Biochemist: The target is nucleoside 2-deoxyribosyltransferase, with this sequence: MTTLYLCGPINGCTDAEAINWREHVKTIWPGTTLDPMRRDYRGKEAECVDEIVELDKIDIARSDALVVNYDKPSVGTSMEVYLAFTTGKGVVVVARPDAVISPWLRYHSHSIVHSFDDAVLVLKTMFA

The starting design is a 63-residue minibinder: MRFKKYLFKLILADVLLEARKEKKKPDVDATVEVIENTLIAKGVEFDKKEVRKEAEEKLKKIQ

Folding the sequences together gives this model.
Amino acid sequence: MTTLYLCGPINGCTDAEAINWREHVKTIWPGTTLDPMRRDYRGKEAECVDEIVELDKIDIARSDALVVNYDKPSVGTSMEVYLAFTTGKGVVVVARPDAVISPWLRYHSHSIVHSFDDAVLVLKTMFA
Amino acid sequence: MRFKKYLFKLILADVLLEARKEKKKPDVDATVEVIENTLIAKGVEFDKKEVRKEAEEKLKKIQ
């Protein structure tokens, strides 16, 4: 069973922006997901730095691939992409068609698509 | 090639994305042609029989 880590921004997002895409992926992905939002650190990030980062790293290590929401680029999202790619995980990024995407993100992404439905098709194909 | 582990499957995923966009079922012969042309363009060696076999198996499995 293939496990996806749901990689994307939480800080600076409305609840709908953070939650809705994660729930959509959970609905359309036939395998397992690891959602870091199951641990709610909003409002406590400065106090829980070690816990947040170490548990997210464990989730990434346990996953086979990332599905990445790049609608709001963030340092954390970019660092998680780098970690996943360099440790052998699949990386599929969802970005707007007009997004300006740095060479660093392109280098560490197996595919860049423009909807989560497309990302799931790519991931199903990668792990078929 | 930095993507070599997934290269075949990523090319196949692109074929499947295009087929969905056009609301068409992917054709095996057309799929093999796209895969082979992409591998040639990237300078990747391949066996034609193995490419066709793998494409047939994956298309059946995914659909």

Where does it sit?

Structural biologist: Its first helix lies along the target helix running from D117 to F127 and against target H110 on a neighboring strand. Its third helix reaches the target's last residue, A128. All structures and binding outcomes here are computed predictions, not measurements.

Biochemist: With that design as the baseline, what do the binder edits F3W and L16F do together?

Structural biologist: F3, in the opening loop, touches target S109 and H110, while L16, in helix 1, touches target L121. The pair is predicted to weaken binding. F16 adds target T125, but W3 has no lasting contact. Either larger side chain may fit poorly.

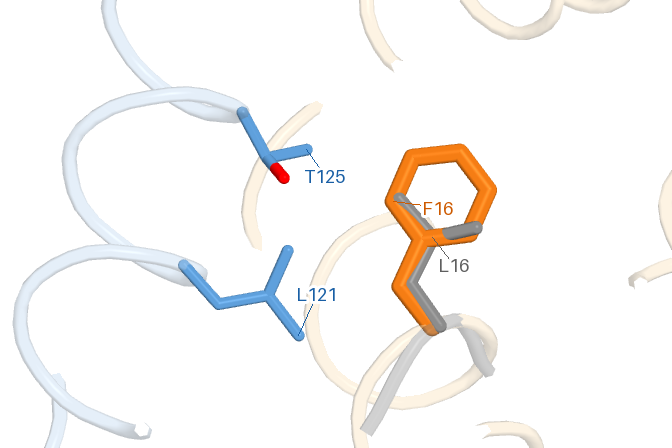
Binder edit L16F beside target L121 and T125, with the old side chain gray, the new one orange and target residues blue. Here and below, any dashes link polar atoms that lie close in one sampled model; the text follows the consensus of the predictions, so the two can differ.

Biochemist: What about L10H?

Structural biologist: L10, in helix 1, rests against target H110 and M126. The edit is expected to reduce affinity sharply. No reliable binding pose emerges, perhaps because a polar ring replaces leucine poorly beside the hydrophobic methionine.

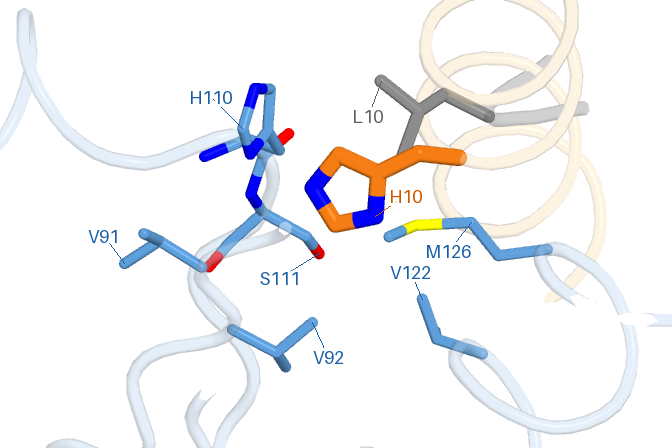
Binder edit L10H with target H110, V122 and M126.

Biochemist: And K58M, in helix 3?

Structural biologist: K58 touches target A128. The edit is computed to be favorable and enters the baseline. M58 only grazes target T125 and A128, and binder I62 loses A128, so the contacts don't explain the gain.

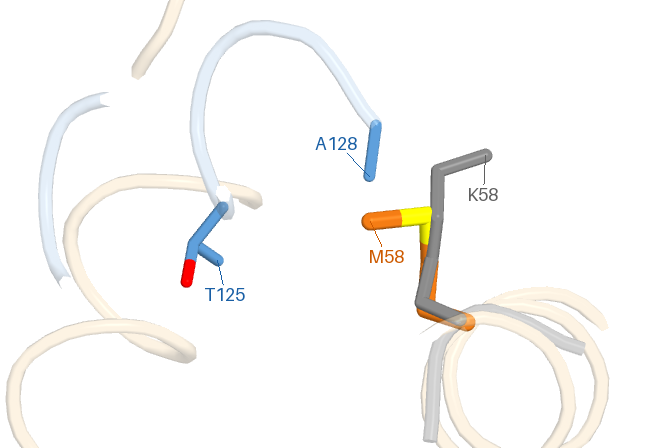
Binder edit K58M near target T125 and A128.

Biochemist: How does L16Y fare?

Structural biologist: L16 lies against target L121. Predicted binding is much weaker with tyrosine, although it touches both L121 and T125. A bulky ring may sit awkwardly between the two helices.

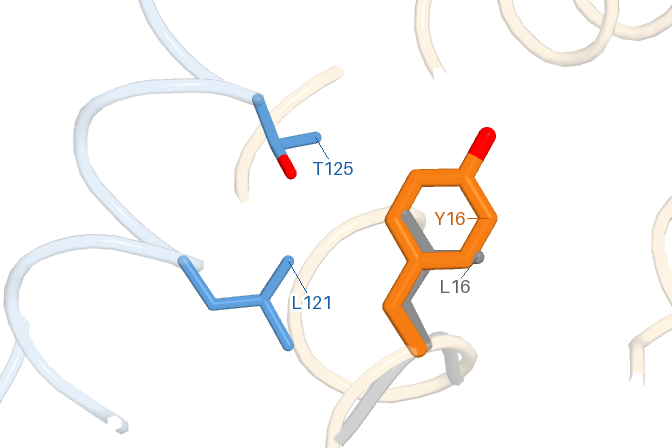
Binder edit L16Y beside target L121 and T125.

Biochemist: Suppose L10F comes with K49E?

Structural biologist: L10 touches target H110 and M126; K49, in helix 3, has no consistent target partner. This variant is computed to be highly unfavorable. F10 adds target G90, V92, S111 and V122, but the binder shifts, and its R20 loses a hydrogen bond to the target's D117 backbone. The ring may displace helix 1, though the charge reversal could also matter.

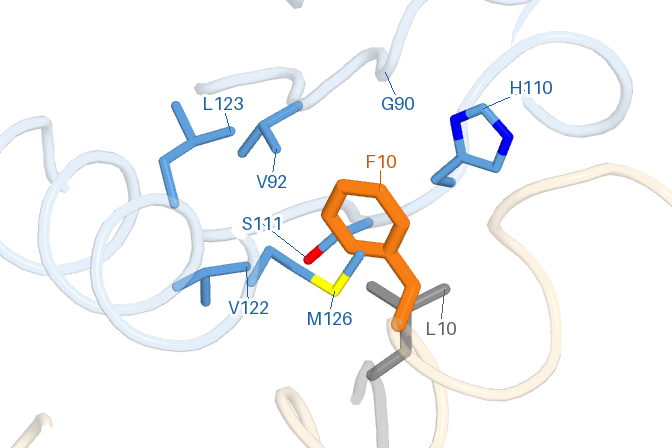
Binder edit L10F among target G90, V92, H110, S111, V122 and M126.

Biochemist: And L10F with F3Y?

Structural biologist: Both original residues touch target H110, and L10 also meets M126. The combination is predicted to weaken binding greatly. The binder cannot be placed with confidence. Crowding at position 10 is plausible, but this variant alone cannot separate the edits.

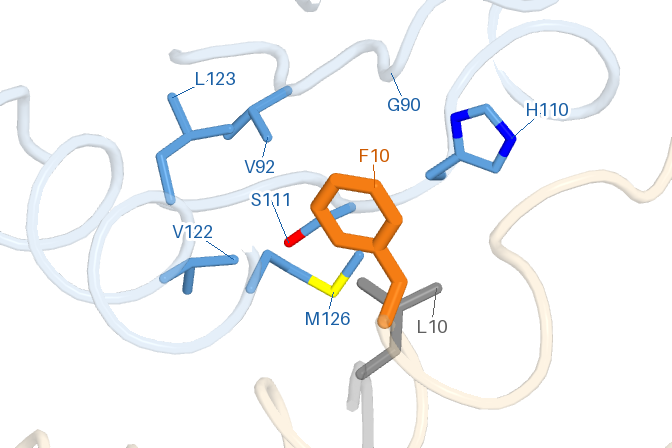
Binder edit L10F with target H110, V122 and M126.

Biochemist: What happens with R20L?

Structural biologist: R20, in helix 1, forms a salt bridge with target D118, hydrogen-bonds to the D117 backbone and leans on L121. Leucine is expected to reduce affinity severely. The pose becomes uncertain, probably because leucine can supply neither polar interaction to anchor this end of the helix.

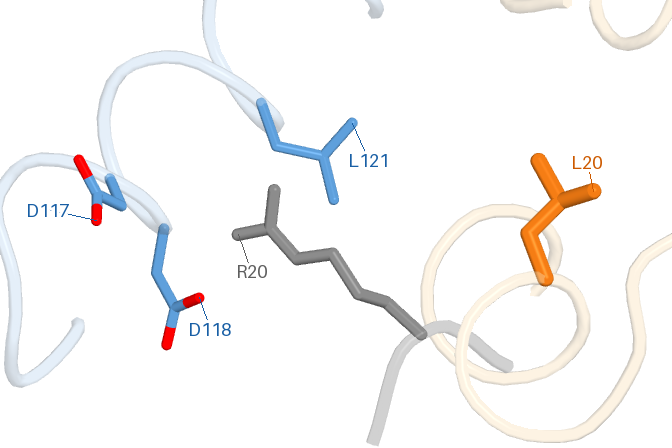
Binder edit R20L, laid onto the earlier design's pose, with target D117, D118 and L121.

Biochemist: How about Y6H plus L10R?

Structural biologist: Y6 and L10, a helical turn apart, share target H110 and M126, and Y6 also reaches F127. Predicted binding is weaker. Both positions lose H110; R10 keeps M126, while H6 merely brushes it. The patch seems to prefer less polar side chains, though neither edit is isolated.

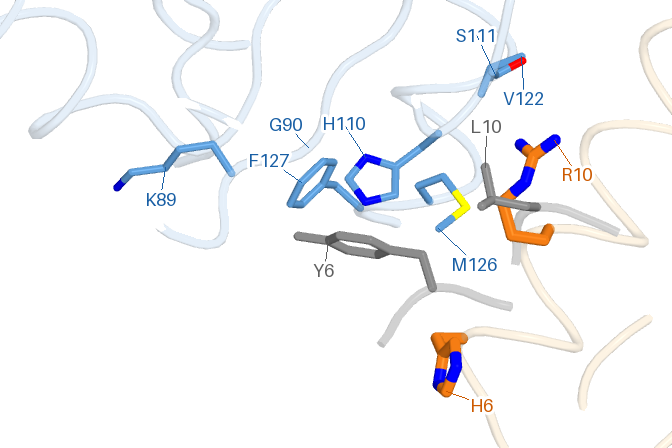
Binder edits Y6H and L10R with target H110, M126 and F127.

Biochemist: What does L12T do?

Structural biologist: L12, in helix 1, touches target T125. The edit is computed to be unfavorable. T12 keeps that contact, so the contacts offer little explanation; its hydroxyl may be costly to bury.

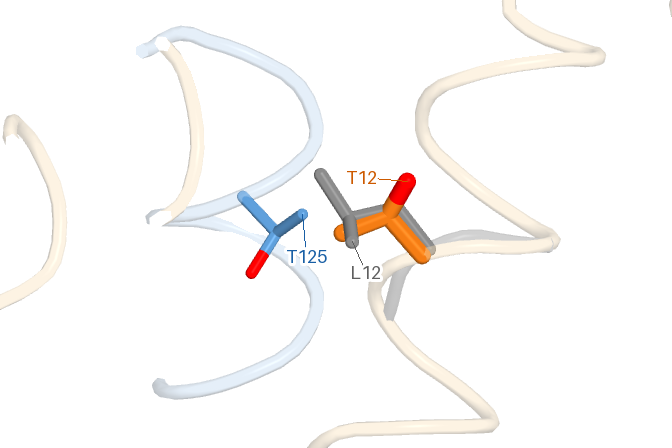
Binder edit L12T beside target T125.

Biochemist: And L10M?

Structural biologist: Leucine's partners are still target H110 and M126. Methionine is predicted to weaken binding, despite keeping both and adding S111 and V122. A longer, more flexible chain may touch more without fitting as well.

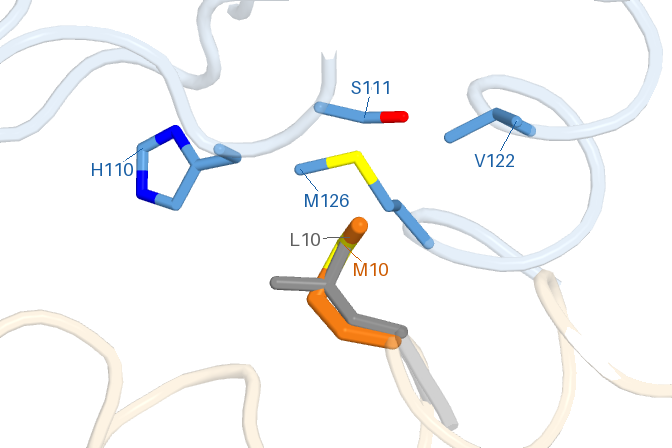
Binder edit L10M among target H110, S111, V122 and M126.

Biochemist: What about K9P with P26A?

Structural biologist: K9, early in helix 1, touches target M126 and hydrogen-bonds to the A128 backbone; P26, in a loop, makes no persistent target contact. The pair is expected to enhance affinity, and both edits join the baseline. P9 gives up the hydrogen bond and nestles against target T125 and M126, while A26 stays off the interface. Binder F3 gains target F85, and binder I62 gains target K124. Proline's compact, nonpolar ring may suit this surface, but either edit could be responsible.

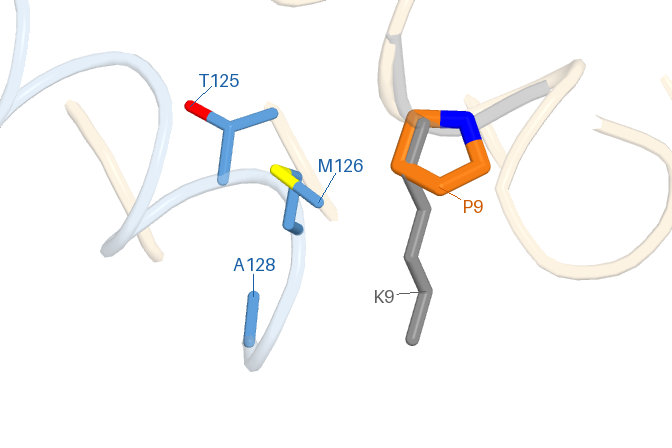
Binder edit K9P with target T125, M126 and A128.

Biochemist: How does L10I compare with that baseline?

Structural biologist: L10 again contacts target H110 and M126. Predicted binding is weaker with its isomer. I10 loses M126, and binder F3 and L16 also shed contacts. Branching closer to the backbone probably gives a poorer shape, despite similar hydrophobicity.

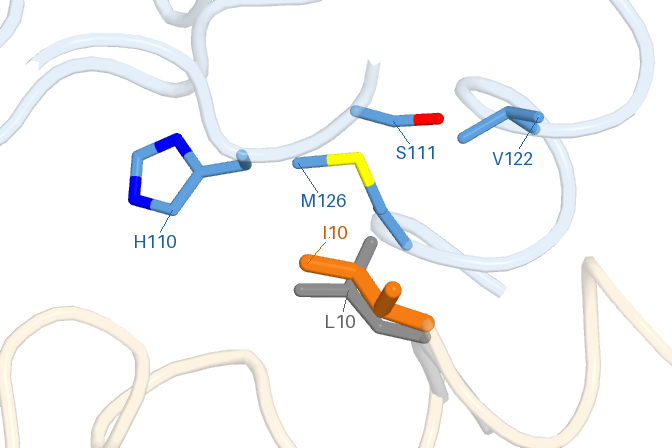
Binder edit L10I among target H110, S111, V122 and M126.

Biochemist: And L12V?

Structural biologist: L12 rests on target T125. Predicted binding is essentially unchanged, and the baseline keeps leucine. V12 retains the contact. Since valine resembles threonine in shape, the L12T penalty likely reflects polarity rather than size.

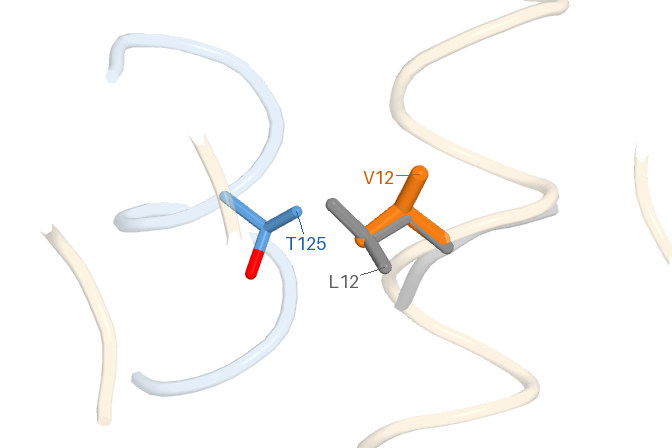
Binder edit L12V beside target T125.

Biochemist: What happens with Y6Q?

Structural biologist: The tyrosine lies against target H110, M126 and F127. Glutamine is expected to reduce affinity greatly. Q6 holds none of those contacts, and in the binder's opening loop, R2 loses target Y107 and F3 loses target F85. The ring's broad surface may help seat this whole end.

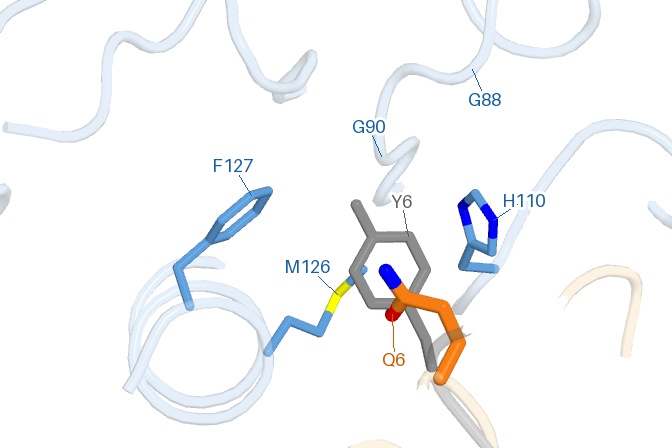
Binder edit Y6Q with target H110, M126 and F127.

Biochemist: And Y6F?

Structural biologist: Y6 starts from the same target partners, H110, M126 and F127. This edit is predicted to strengthen binding and is carried into the baseline. F6 keeps them all and adds target G90, although binder F3 loses target F85. Dropping the hydroxyl probably lets the ring settle into a largely nonpolar patch.

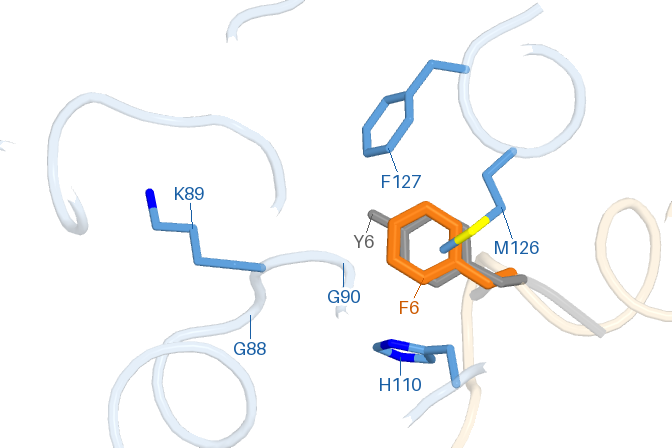
Binder edit Y6F with target G90, H110, M126 and F127.

Biochemist: What does A13V do?

Structural biologist: A13, in helix 1, contacts target V122 and T125. Valine is computed to be strongly unfavorable. Its partners are the same, so the contacts give no clear cause; the helices may approach too closely for a branched side chain.

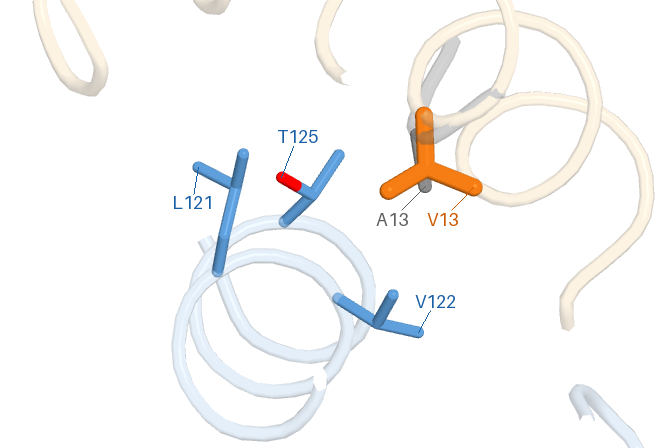
Binder edit A13V facing target L121, V122 and T125.

Biochemist: How about F3Y alone?

Structural biologist: F3 touches target H110. The edit is computed to be roughly neutral, so the baseline stands. Y3 keeps H110, apparently with room for its hydroxyl. That points to L10F as the likelier problem in their earlier pairing.

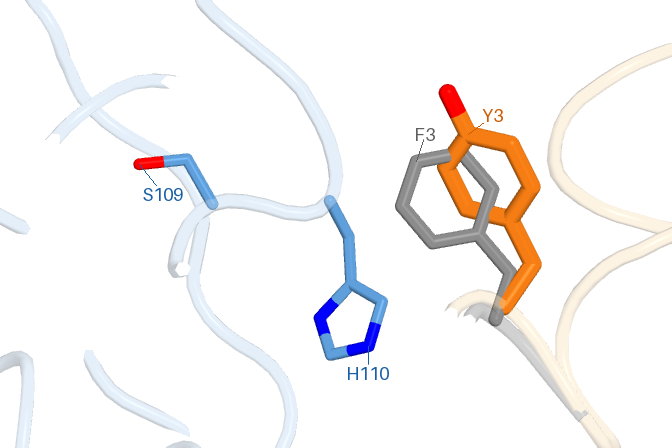
Binder edit F3Y beside target S109 and H110.

Biochemist: And M58F?

Structural biologist: M58 now rests against target T125. Predicted binding is far weaker with phenylalanine. F58 touches both T125 and A128, so lost contact isn't the explanation. A rigid ring may adapt to this edge less well than methionine.

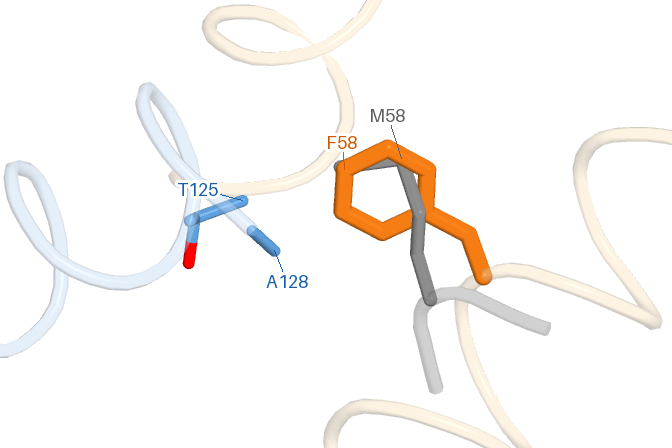
Binder edit M58F near target T125 and A128.

Biochemist: Which design comes out best overall?

Structural biologist: The one carrying Y6F, K9P, P26A and K58M. Its predicted binding is much stronger than the starting design's, and its interface is modelled with confidence. Its sequence is: MRFKKFLFPLILADVLLEARKEKKKADVDATVEVIENTLIAKGVEFDKKEVRKEAEEMLKKIQ

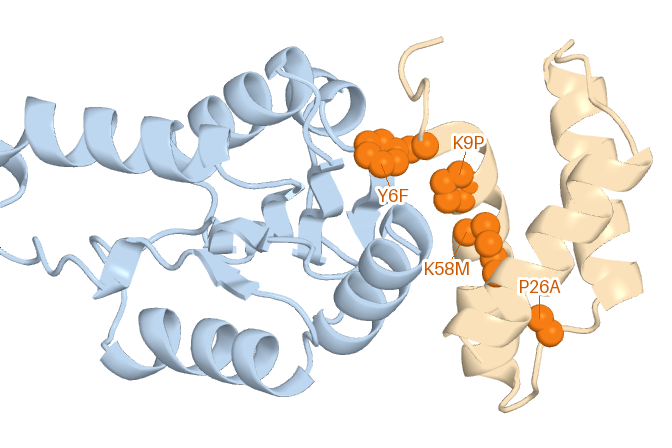
The whole final complex, with the target pale blue, the binder pale orange and side chains that differ from the start as orange spheres.

Biochemist: So what does this target want from a binder?

Structural biologist: The predictions favor a closely fitted hydrophobic helix face with an anchor at each end. One is phenylalanine at binder position 6, against target G90, H110, M126 and F127. The other is arginine at 20, pairing with target D118 and the D117 backbone.

Between them, they favor leucine at 10 against target H110 and M126, leucine or valine at 12 against T125, a small alanine at 13 against V122 and T125, and leucine at 16 against L121. Methionine suits binder position 58, proline at 9 is favored together with alanine at 26, and position 3 accepts phenylalanine or tyrosine.

They argue against polar replacements at 6, 10 and 12, aromatic rings at 10, 16 and 58, extra bulk at 13, and losing the arginine at 20. Side chains that touch more of this target often fare worse, so shape appears to matter more than reach.